# Reading a minibinder interface on a Streptomyces ATP-binding protein

The target is an ATP-binding protein from Streptomyces.

Target sequence: MATHTAPEIQEMGCHDARAEVRAVVEAACRLRSGQARRFREDALLVAGELTSNAILHGGGLTRFNARIEDGSLLVQVSDRSMTAPHLVRHDPGLPGGFGWMITQRLASHVSVDIQPDGKTVTAVLALP

Starting binder sequence: SELERIIRLMRELVRVLEEFLREVRLSEDQREIVEGYIQFIKSILADITDMSPETRAIEANRVFGFAGYVVRKVIFPNSGEFARRVLELIRRYR

In silico complex, binder last:
């Protein structure tokens, strides 16, 4: 389990990210309480949104990292687009298009770092 | 049930994609895209009965949104027949 480093594989898609987030969350949340299960579900949704946005709209997923810091799960996703994430907000005509909105609703904090070769989005989810 | 319908469509999608990988010559990059997508679908299928109904809907929408991307990026340029089969699954999902 490489964590956030090598390899920087563009074909490291949502599946690899889901597996990594699940492993990190399950190691951190041993109790099978309803809160722990909901947190895992939320973490997987956020990871899915960030990586799918990178793949579908960001020109490819260039880096992924998930880790626990200071009682929170951090998920970081980098892609090749220098454009800040839209609140996709949705097109009203697009059922289920919850993109950036889902991340903002579930994360306690979201930041975006735009650089000449792309951007990195970091979502922070407080552990229950 | 709606859950059974979604599972059946996702399983059928995996079967069509696996057949596409066997029958159509692809570049390494194209093959990796399709293989990664198949594994993504399988990871959703492994979790789907434990998901809340809201999460199931979001993840199913994501799977079938990715299907459109994979059709445009890989399948349609290489096989109109397989593109038609995947597009029909997308239509049946909606």
């Amino acid at each position: 389990m490489a964590t956030h480093t090598a390899p920087e594989i563009q074909e490291m898609g949502c599946h690899d990210a889901r597996a990594e987030v699940r492993a990190v969350v399950e190691a951190a949340c041993r109790l099978r309480s309803g809160q722990a299960r909901r947190f895992r579900e939320d973490a997987l949704l956020v990871a899915g949104e960030l990586t799918s946005n990178a793949i579908l709209h960001g020109g490819g997923l260039t880096r992924f990292n998930a880790r626990i810091e200071d009682g929170s799960l951090l998920v970081q996703v980098s892609d090749r687009s220098m454009t800040a994430p839209h609140l996709v907000r949705h097109d009203p005509g697009l059922p289920g298009g919850f993109g950036w909105m889902i991340t903002q609703r579930l994360a306690s904090h979201v930041s975006v770092d735009i650089q000449p070769d792309g951007k990195t989005v970091t979502a922070v989810l407080a552990l229950p | 049930s709606e859950l059974e319908r979604i599972i059946r469509l996702m399983r059928e999608l995996v079967r069509v994609l696996e057949e596409f990988l066997r029958e159509v010559r692809l570049s390494e990059d194209q093959r990796e895209i399709v293989e990664g997508y198949i594994q993504f679908i399988k990871s959703i299928l492994a979790d789907i009965t434990d998901m809340s109904p809201e999460t199931r809907a979001i993840e199913a929408n994501r799977v079938f949104g990715f299907a459109g991307y994979v059709v445009r990026k890989v399948i349609f340029p290489n096989s109109g027949e397989f593109a038609r089969r995947v597009l029909e699954l997308i239509r049946r999902y909606r």

All structures and binding effects here are computed rather than measured, so they may be mistaken.

## Along the binder's third helix

Problem: Is R62K predicted to compromise binding relative to the starting design?

Solution: Yes, it is. In the binder's third helix, Arg62 lies against target Gly48, Glu49 and Ser52 and forms a salt bridge with Glu49. The lysine candidate cannot be placed reliably, so any explanation is tentative, but positive charge alone seems insufficient. Arg62 stays.

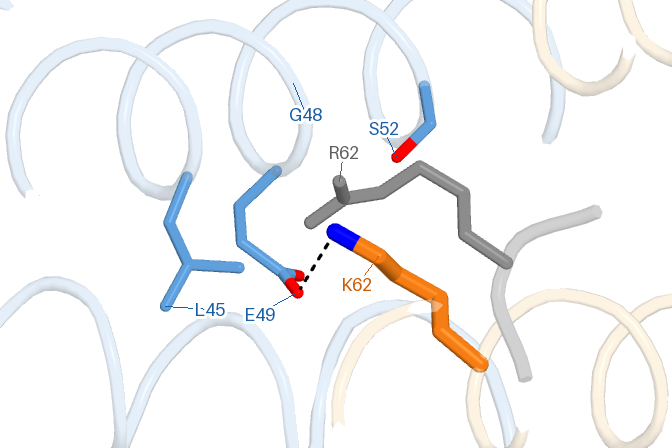
R62K beside target Leu45, Gly48, Glu49 and Ser52, with the old side chain grey, the new one orange and target residues blue. In every panel, a dashed line is a polar contact in that particular model; the discussion ignores those that don't recur across predictions.

Problem: Categorise the prediction for K73E: affinity-enhancing, affinity-reducing or affinity-neutral?

Solution: Affinity-neutral. Neither side chain touches the target steadily. The binder shifts, bringing its Phe40 against target Gly48 and Ser52, while losses include the salt bridge from its Arg62 to target Glu49. These changes may offset one another, and the mutation is not kept.

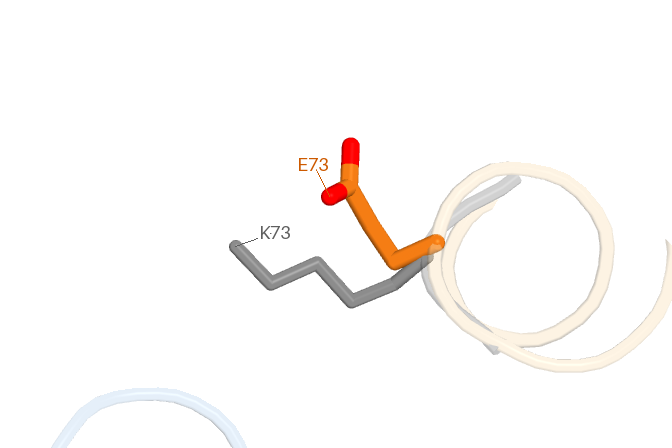
K73E, with the old binder overlaid on the new pose and no target residue near enough to draw.

Problem: Is the computed effect of R62T on affinity positive, negative or null?

Solution: Negative, and strongly so. This candidate has no dependable bound structure. Threonine is short, uncharged and a poor helix former, so it plausibly cannot replace arginine's reach across target Gly48, Glu49 and Ser52.

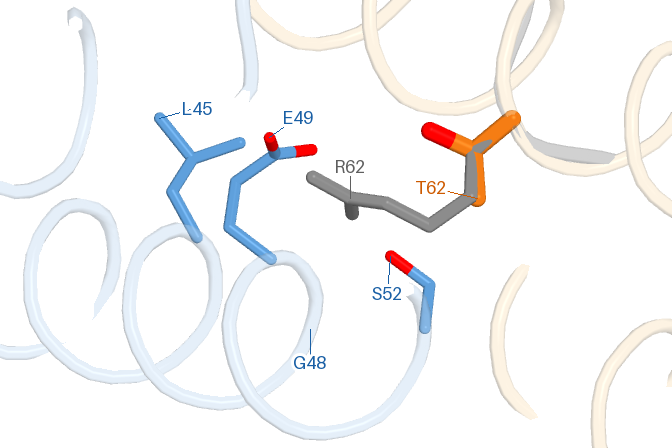
R62T laid onto the earlier pose, near target Leu45, Gly48, Glu49 and Ser52.

Problem: Which word fits the predicted binding of the F66Y candidate, stronger or weaker?

Solution: Neither; about equal. Binder Phe66 touches target Cys14, Ser52, Ile55 and Leu56. In a shifted pose, tyrosine keeps Ser52 and Leu56 and adds a hydrogen bond to that serine. The new bond may only compensate for contacts lost here and elsewhere, and Phe66 stays.

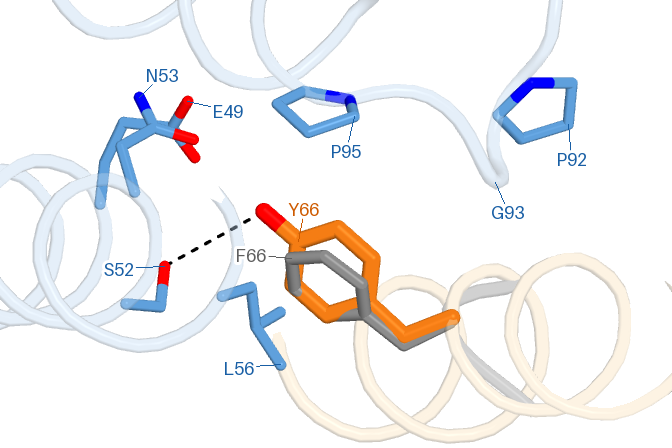
F66Y, with the old binder overlaid on the new pose, near target Glu49, Ser52, Asn53 and Leu56.

Problem: Does F66L compromise modelled binding?

Solution: No, it roughly matches the starting design, which remains the best design so far. Leucine still meets target Ser52 and Leu56 but gives up Cys14 and Ile55. Apparently this position can do without an aromatic ring.

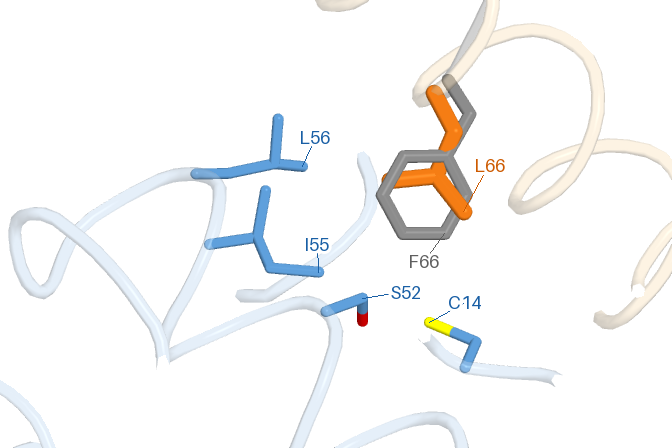
F66L among target Cys14, Ser52, Ile55 and Leu56.

## The binder's second helix

Problem: Is I44D expected to be affinity-enhancing, affinity-reducing or affinity-neutral?

Solution: Affinity-reducing, by a wide margin. Binder Ile44 rests against target Arg18. An aspartate might seem a natural partner for arginine, but no trustworthy pose emerges. Perhaps the charge disrupts hydrophobic packing at the interface or within the binder.

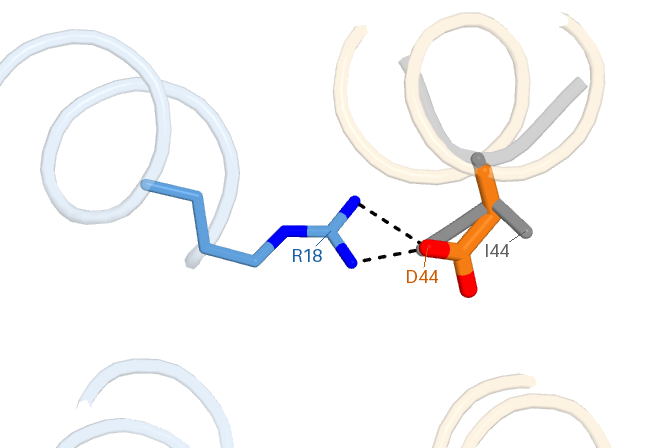
I44D next to target Arg18.

Problem: Is the predicted effect of I33N positive, negative or null?

Solution: Null. Neither isoleucine nor asparagine holds a lasting target contact here, which may be why so different a side chain is tolerated. The binder keeps Ile33.

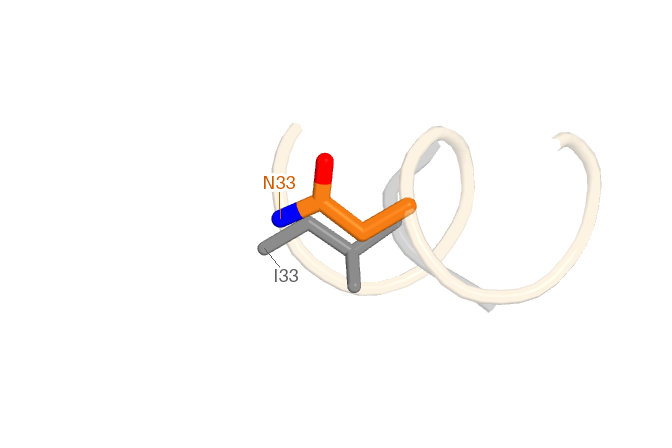
I33N, with no target residue close enough to show.

Problem: Pick the word for the Q39D candidate's computed binding: stronger or weaker?

Solution: Stronger. Binder Gln39 simply leans on target His15. Aspartate retains that contact and hydrogen-bonds to the backbone of target Cys14 and His15, where a loop enters a helix. Exposed backbone NH groups at a helix start often suit a short carboxylate.

Elsewhere, binder Tyr69 gains a hydrogen bond to the backbone of target Leu56, while binder Ser43 loses its hydrogen bond to target Arg18 and binder Arg62 its salt bridge. This becomes the best design so far.

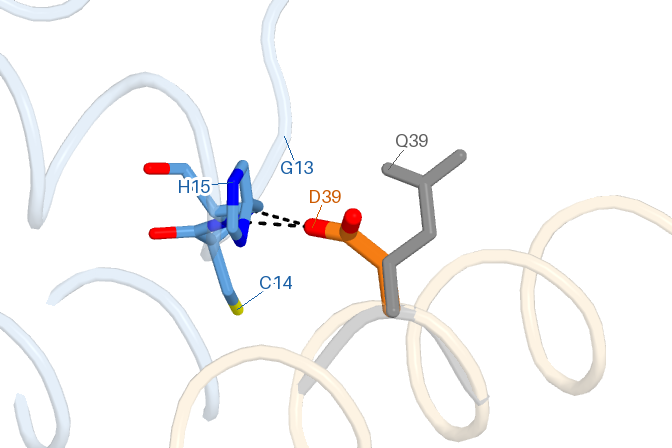
Q39D beside target Gly13, Cys14 and His15, with the old binder overlaid on the new pose.

Problem: Does adding S43G compromise predicted binding relative to the best design so far?

Solution: No, it is an improvement. Binder Ser43 touches target His15, whereas glycine hydrogen-bonds through its backbone to target Arg18, and binder Phe40 now reaches target Gly48. Glycine usually costs helix stability, but removing the side chain may allow a closer fit. Q39D/S43G is carried forward.

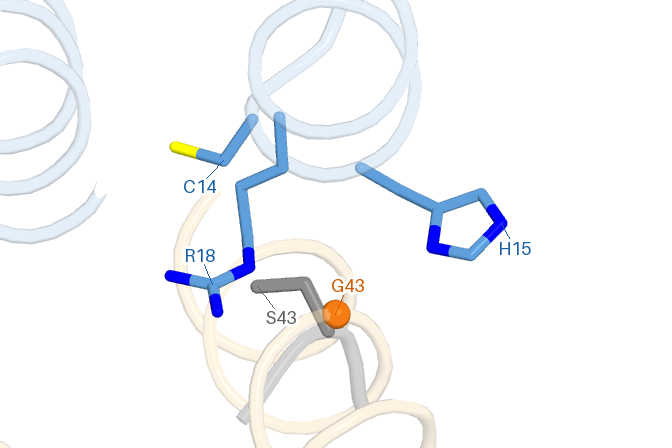
S43G near target Cys14, His15 and Arg18.

## The centre and rim of the two-helix face

Problem: How is R62I categorised in the predictions: affinity-enhancing, affinity-reducing or affinity-neutral?

Solution: Sharply affinity-reducing. Binder Arg62 now hydrogen-bonds to the backbone of target Leu45 and touches target Glu49 and Ile102. Isoleucine meets target Glu49 and Phe98, but its side chain cannot donate that bond. Taken with lysine and threonine, this suggests that arginine's length and guanidinium group both matter.

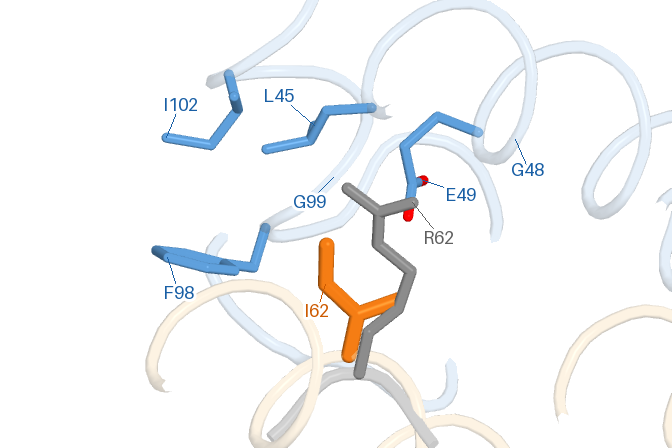
R62I among target Leu45, Glu49, Phe98 and Ile102.

Problem: Does F76L have a positive, negative or null effect on modelled affinity?

Solution: Null. This third-helix position has no persistent target contact with either residue. Binder Phe66 and Tyr69 both pick up target Phe98, without evident benefit, so the mutation is left behind.

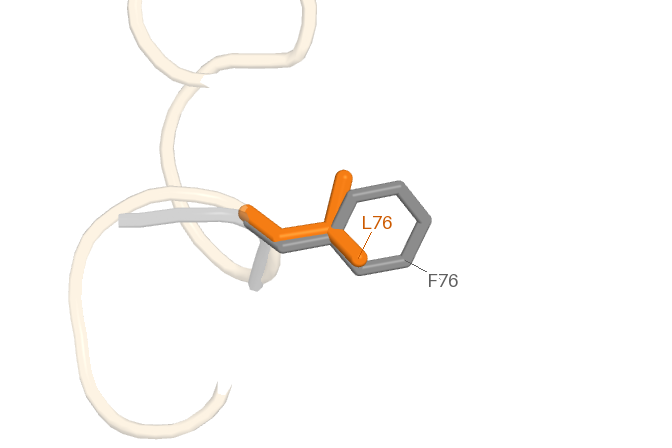
F76L, with no target residue within drawing distance.

Problem: Should we expect the F40E candidate's binding to be stronger or weaker?

Solution: Much weaker, by prediction. Binder Phe40, in the second helix, covers target Cys14, Gly48 and Ser52; glutamate offers only a hydrogen bond to that serine. The pose moves, binder Asp39 loses its bonds to the target backbone, and binder Arg62 approaches the like-charged target Arg18. The ring probably helps seat the whole helix.

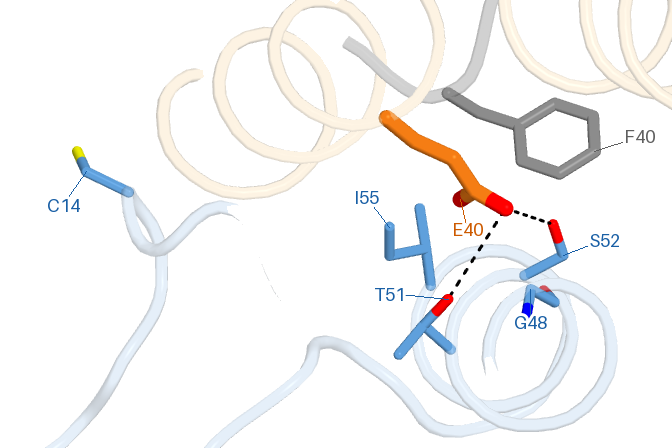
F40E facing target Cys14, Gly48, Thr51, Ser52 and Ile55.

Problem: Is R72L computed to compromise binding?

Solution: Yes, severely. Arg72, in the binder's third helix, touches target Gly93, while leucine finds no steady partner. Binder Arg62 even regains its salt bridge with target Glu49, so the contacts do not readily explain a loss this large.

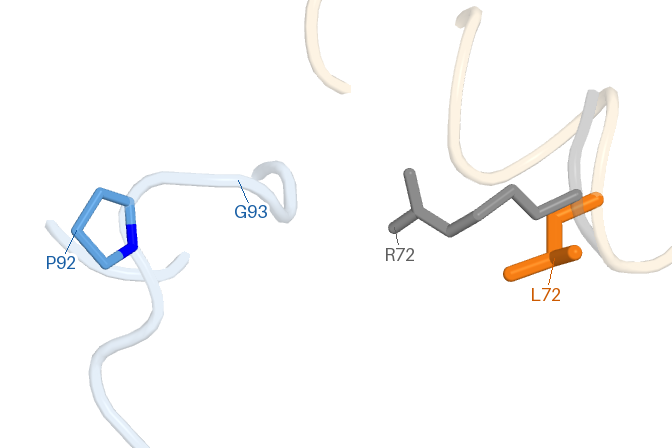
R72L near target Pro92 and Gly93.

## Around target His15 and Leu56

Problem: Categorise the modelled reversal D39Q: affinity-enhancing, affinity-reducing or affinity-neutral?

Solution: Affinity-reducing. Glutamine still rests on target His15, but loses aspartate's contact with target Gly13 and its hydrogen bonds to the Cys14 and His15 backbone. Aspartate's advantage therefore holds with Gly43 in the binder too.

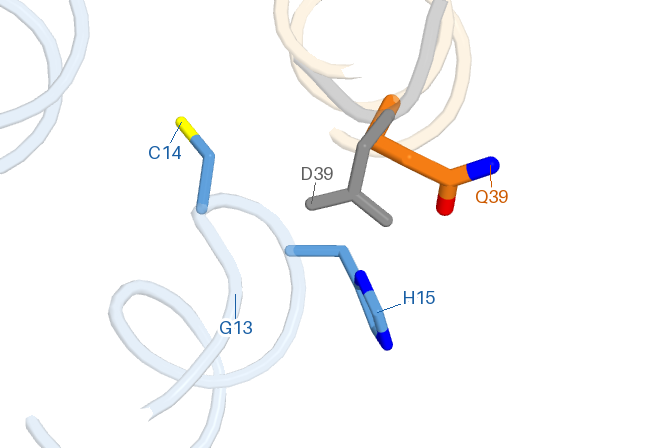
D39Q beside target Gly13, Cys14 and His15.

Problem: Is the expected effect of D39E on affinity positive, negative or null?

Solution: Negative. Glutamate preserves the charge, yet only grazes target Cys14 and His15, and the backbone hydrogen bonds disappear. Its extra methylene probably carries the carboxylate out of position, so geometry seems to count alongside charge.

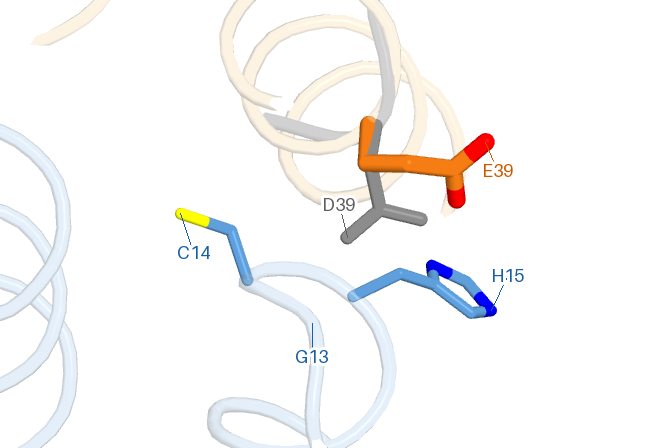
D39E alongside target Gly13, Cys14 and His15.

Problem: Stronger or weaker: which describes predicted binding for Y69V?

Solution: Neither; about equal. Binder Tyr69 lies against target Leu56 and His57, hydrogen-bonding to His57 and the Leu56 backbone. Valine merely brushes His57, but binder Lys73 takes over the backbone bond, which may cushion the loss. Tyr69 is retained.

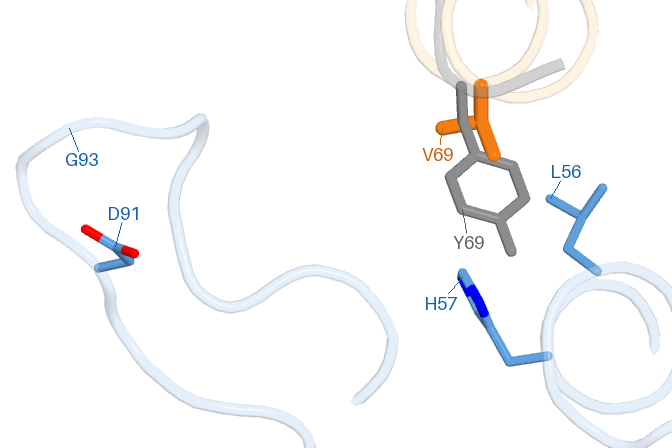
Y69V near target Leu56, His57, Asp91 and Gly93.

Problem: Does G43D compromise computed binding relative to the best design so far?

Solution: Yes, greatly. In place of glycine's backbone bond to target Arg18, aspartate forms a salt bridge with Arg18 and a hydrogen bond to target His15. Meanwhile, binder Asp39 loses target Gly13 and its bonds to the Cys14 and His15 backbone. The added side chain appears to dislodge a more valuable interaction one helical turn away.

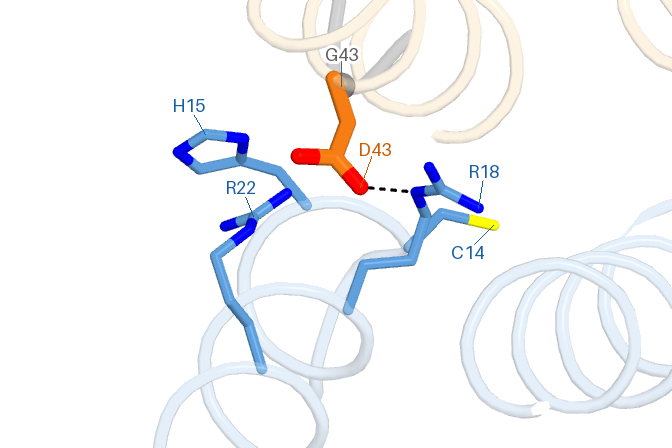
G43D among target Cys14, His15, Arg18 and Arg22.

Problem: Which predicted category suits D39H: affinity-enhancing, affinity-reducing or affinity-neutral?

Solution: Affinity-reducing, and heavily so. Histidine hardly reaches target Cys14 and His15 and makes none of aspartate's hydrogen bonds. Binder Phe40 also parts from target Cys14 and Ser52, and binder Tyr69 loses its bond to target His57. The bulky ring may thus disturb more of the interface than glutamine or glutamate does.

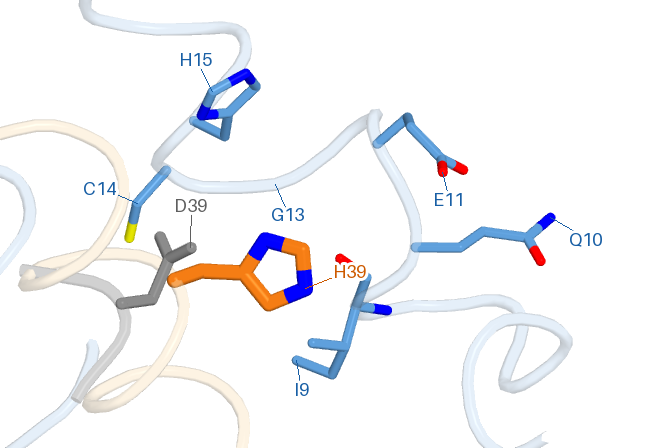
D39H near target Glu11, Gly13, Cys14 and His15.

Problem: Is the effect of F66Q on predicted affinity positive, negative or null?

Solution: Positive. Binder Phe66 contacts target Ser52, Leu56 and Leu94; glutamine keeps Leu56 and hydrogen-bonds to the serine. Binder Tyr37 gains target Leu56, binder Ile58 gains target Ile102, and binder Arg62 recovers its salt bridge with target Glu49.

Tyrosine also bonds to that serine, in the starting design, without benefit, so the gain may depend on flexible glutamine letting its neighbours settle. The mutation is kept.

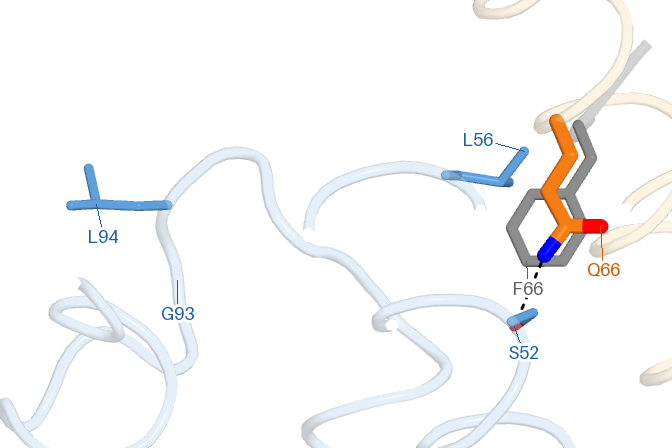
F66Q beside target Ser52, Leu56, Gly93 and Leu94.

## The whole interface

The best design overall is Q39D/S43G/F66Q, which is predicted to bind far better than the start and has a confidently modelled interface.

Its sequence: SELERIIRLMRELVRVLEEFLREVRLSEDQREIVEGYIDFIKGILADITDMSPETRAIEANRVFGQAGYVVRKVIFPNSGEFARRVLELIRRYR

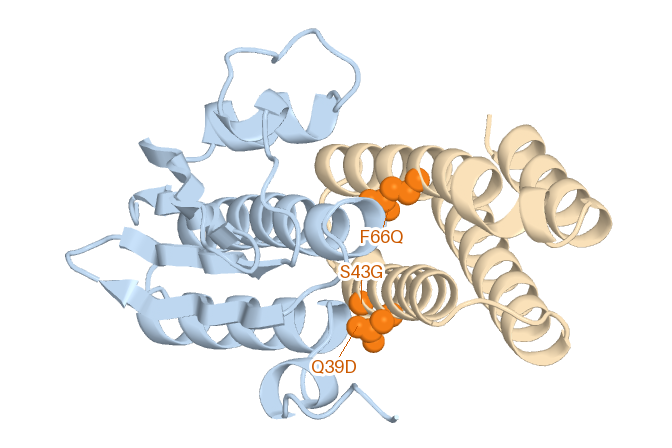
The whole complex, with the target pale blue, the binder pale orange and side chains that differ from the start as orange spheres.

What does this target want from a binder? On the second helix, the predictions favour aspartate at 39 for the backbone of target Cys14 and His15, phenylalanine at 40 over target Gly48, and glycine at 43 beside target Arg18. On the third, they favour arginine at 62 for target Leu45 and Glu49, and glutamine at 66 for target Ser52 and Leu56. Binder Ile44 and Arg72 are also worth keeping, for less certain reasons.

Other modelled contacts go untested by mutation. Binder Asp47 and Glu59 pair with target Arg18, Asp47 also with target Arg22, and binder Ser52 and Thr55 hydrogen-bond to target Glu41.

Binder positions 33, 69, 73 and 76 each tolerate the one replacement tried. The predictions advise against longer or bulkier residues at 39, acidic residues at 40, 43 or 44, and trading away arginine at 62, even for lysine.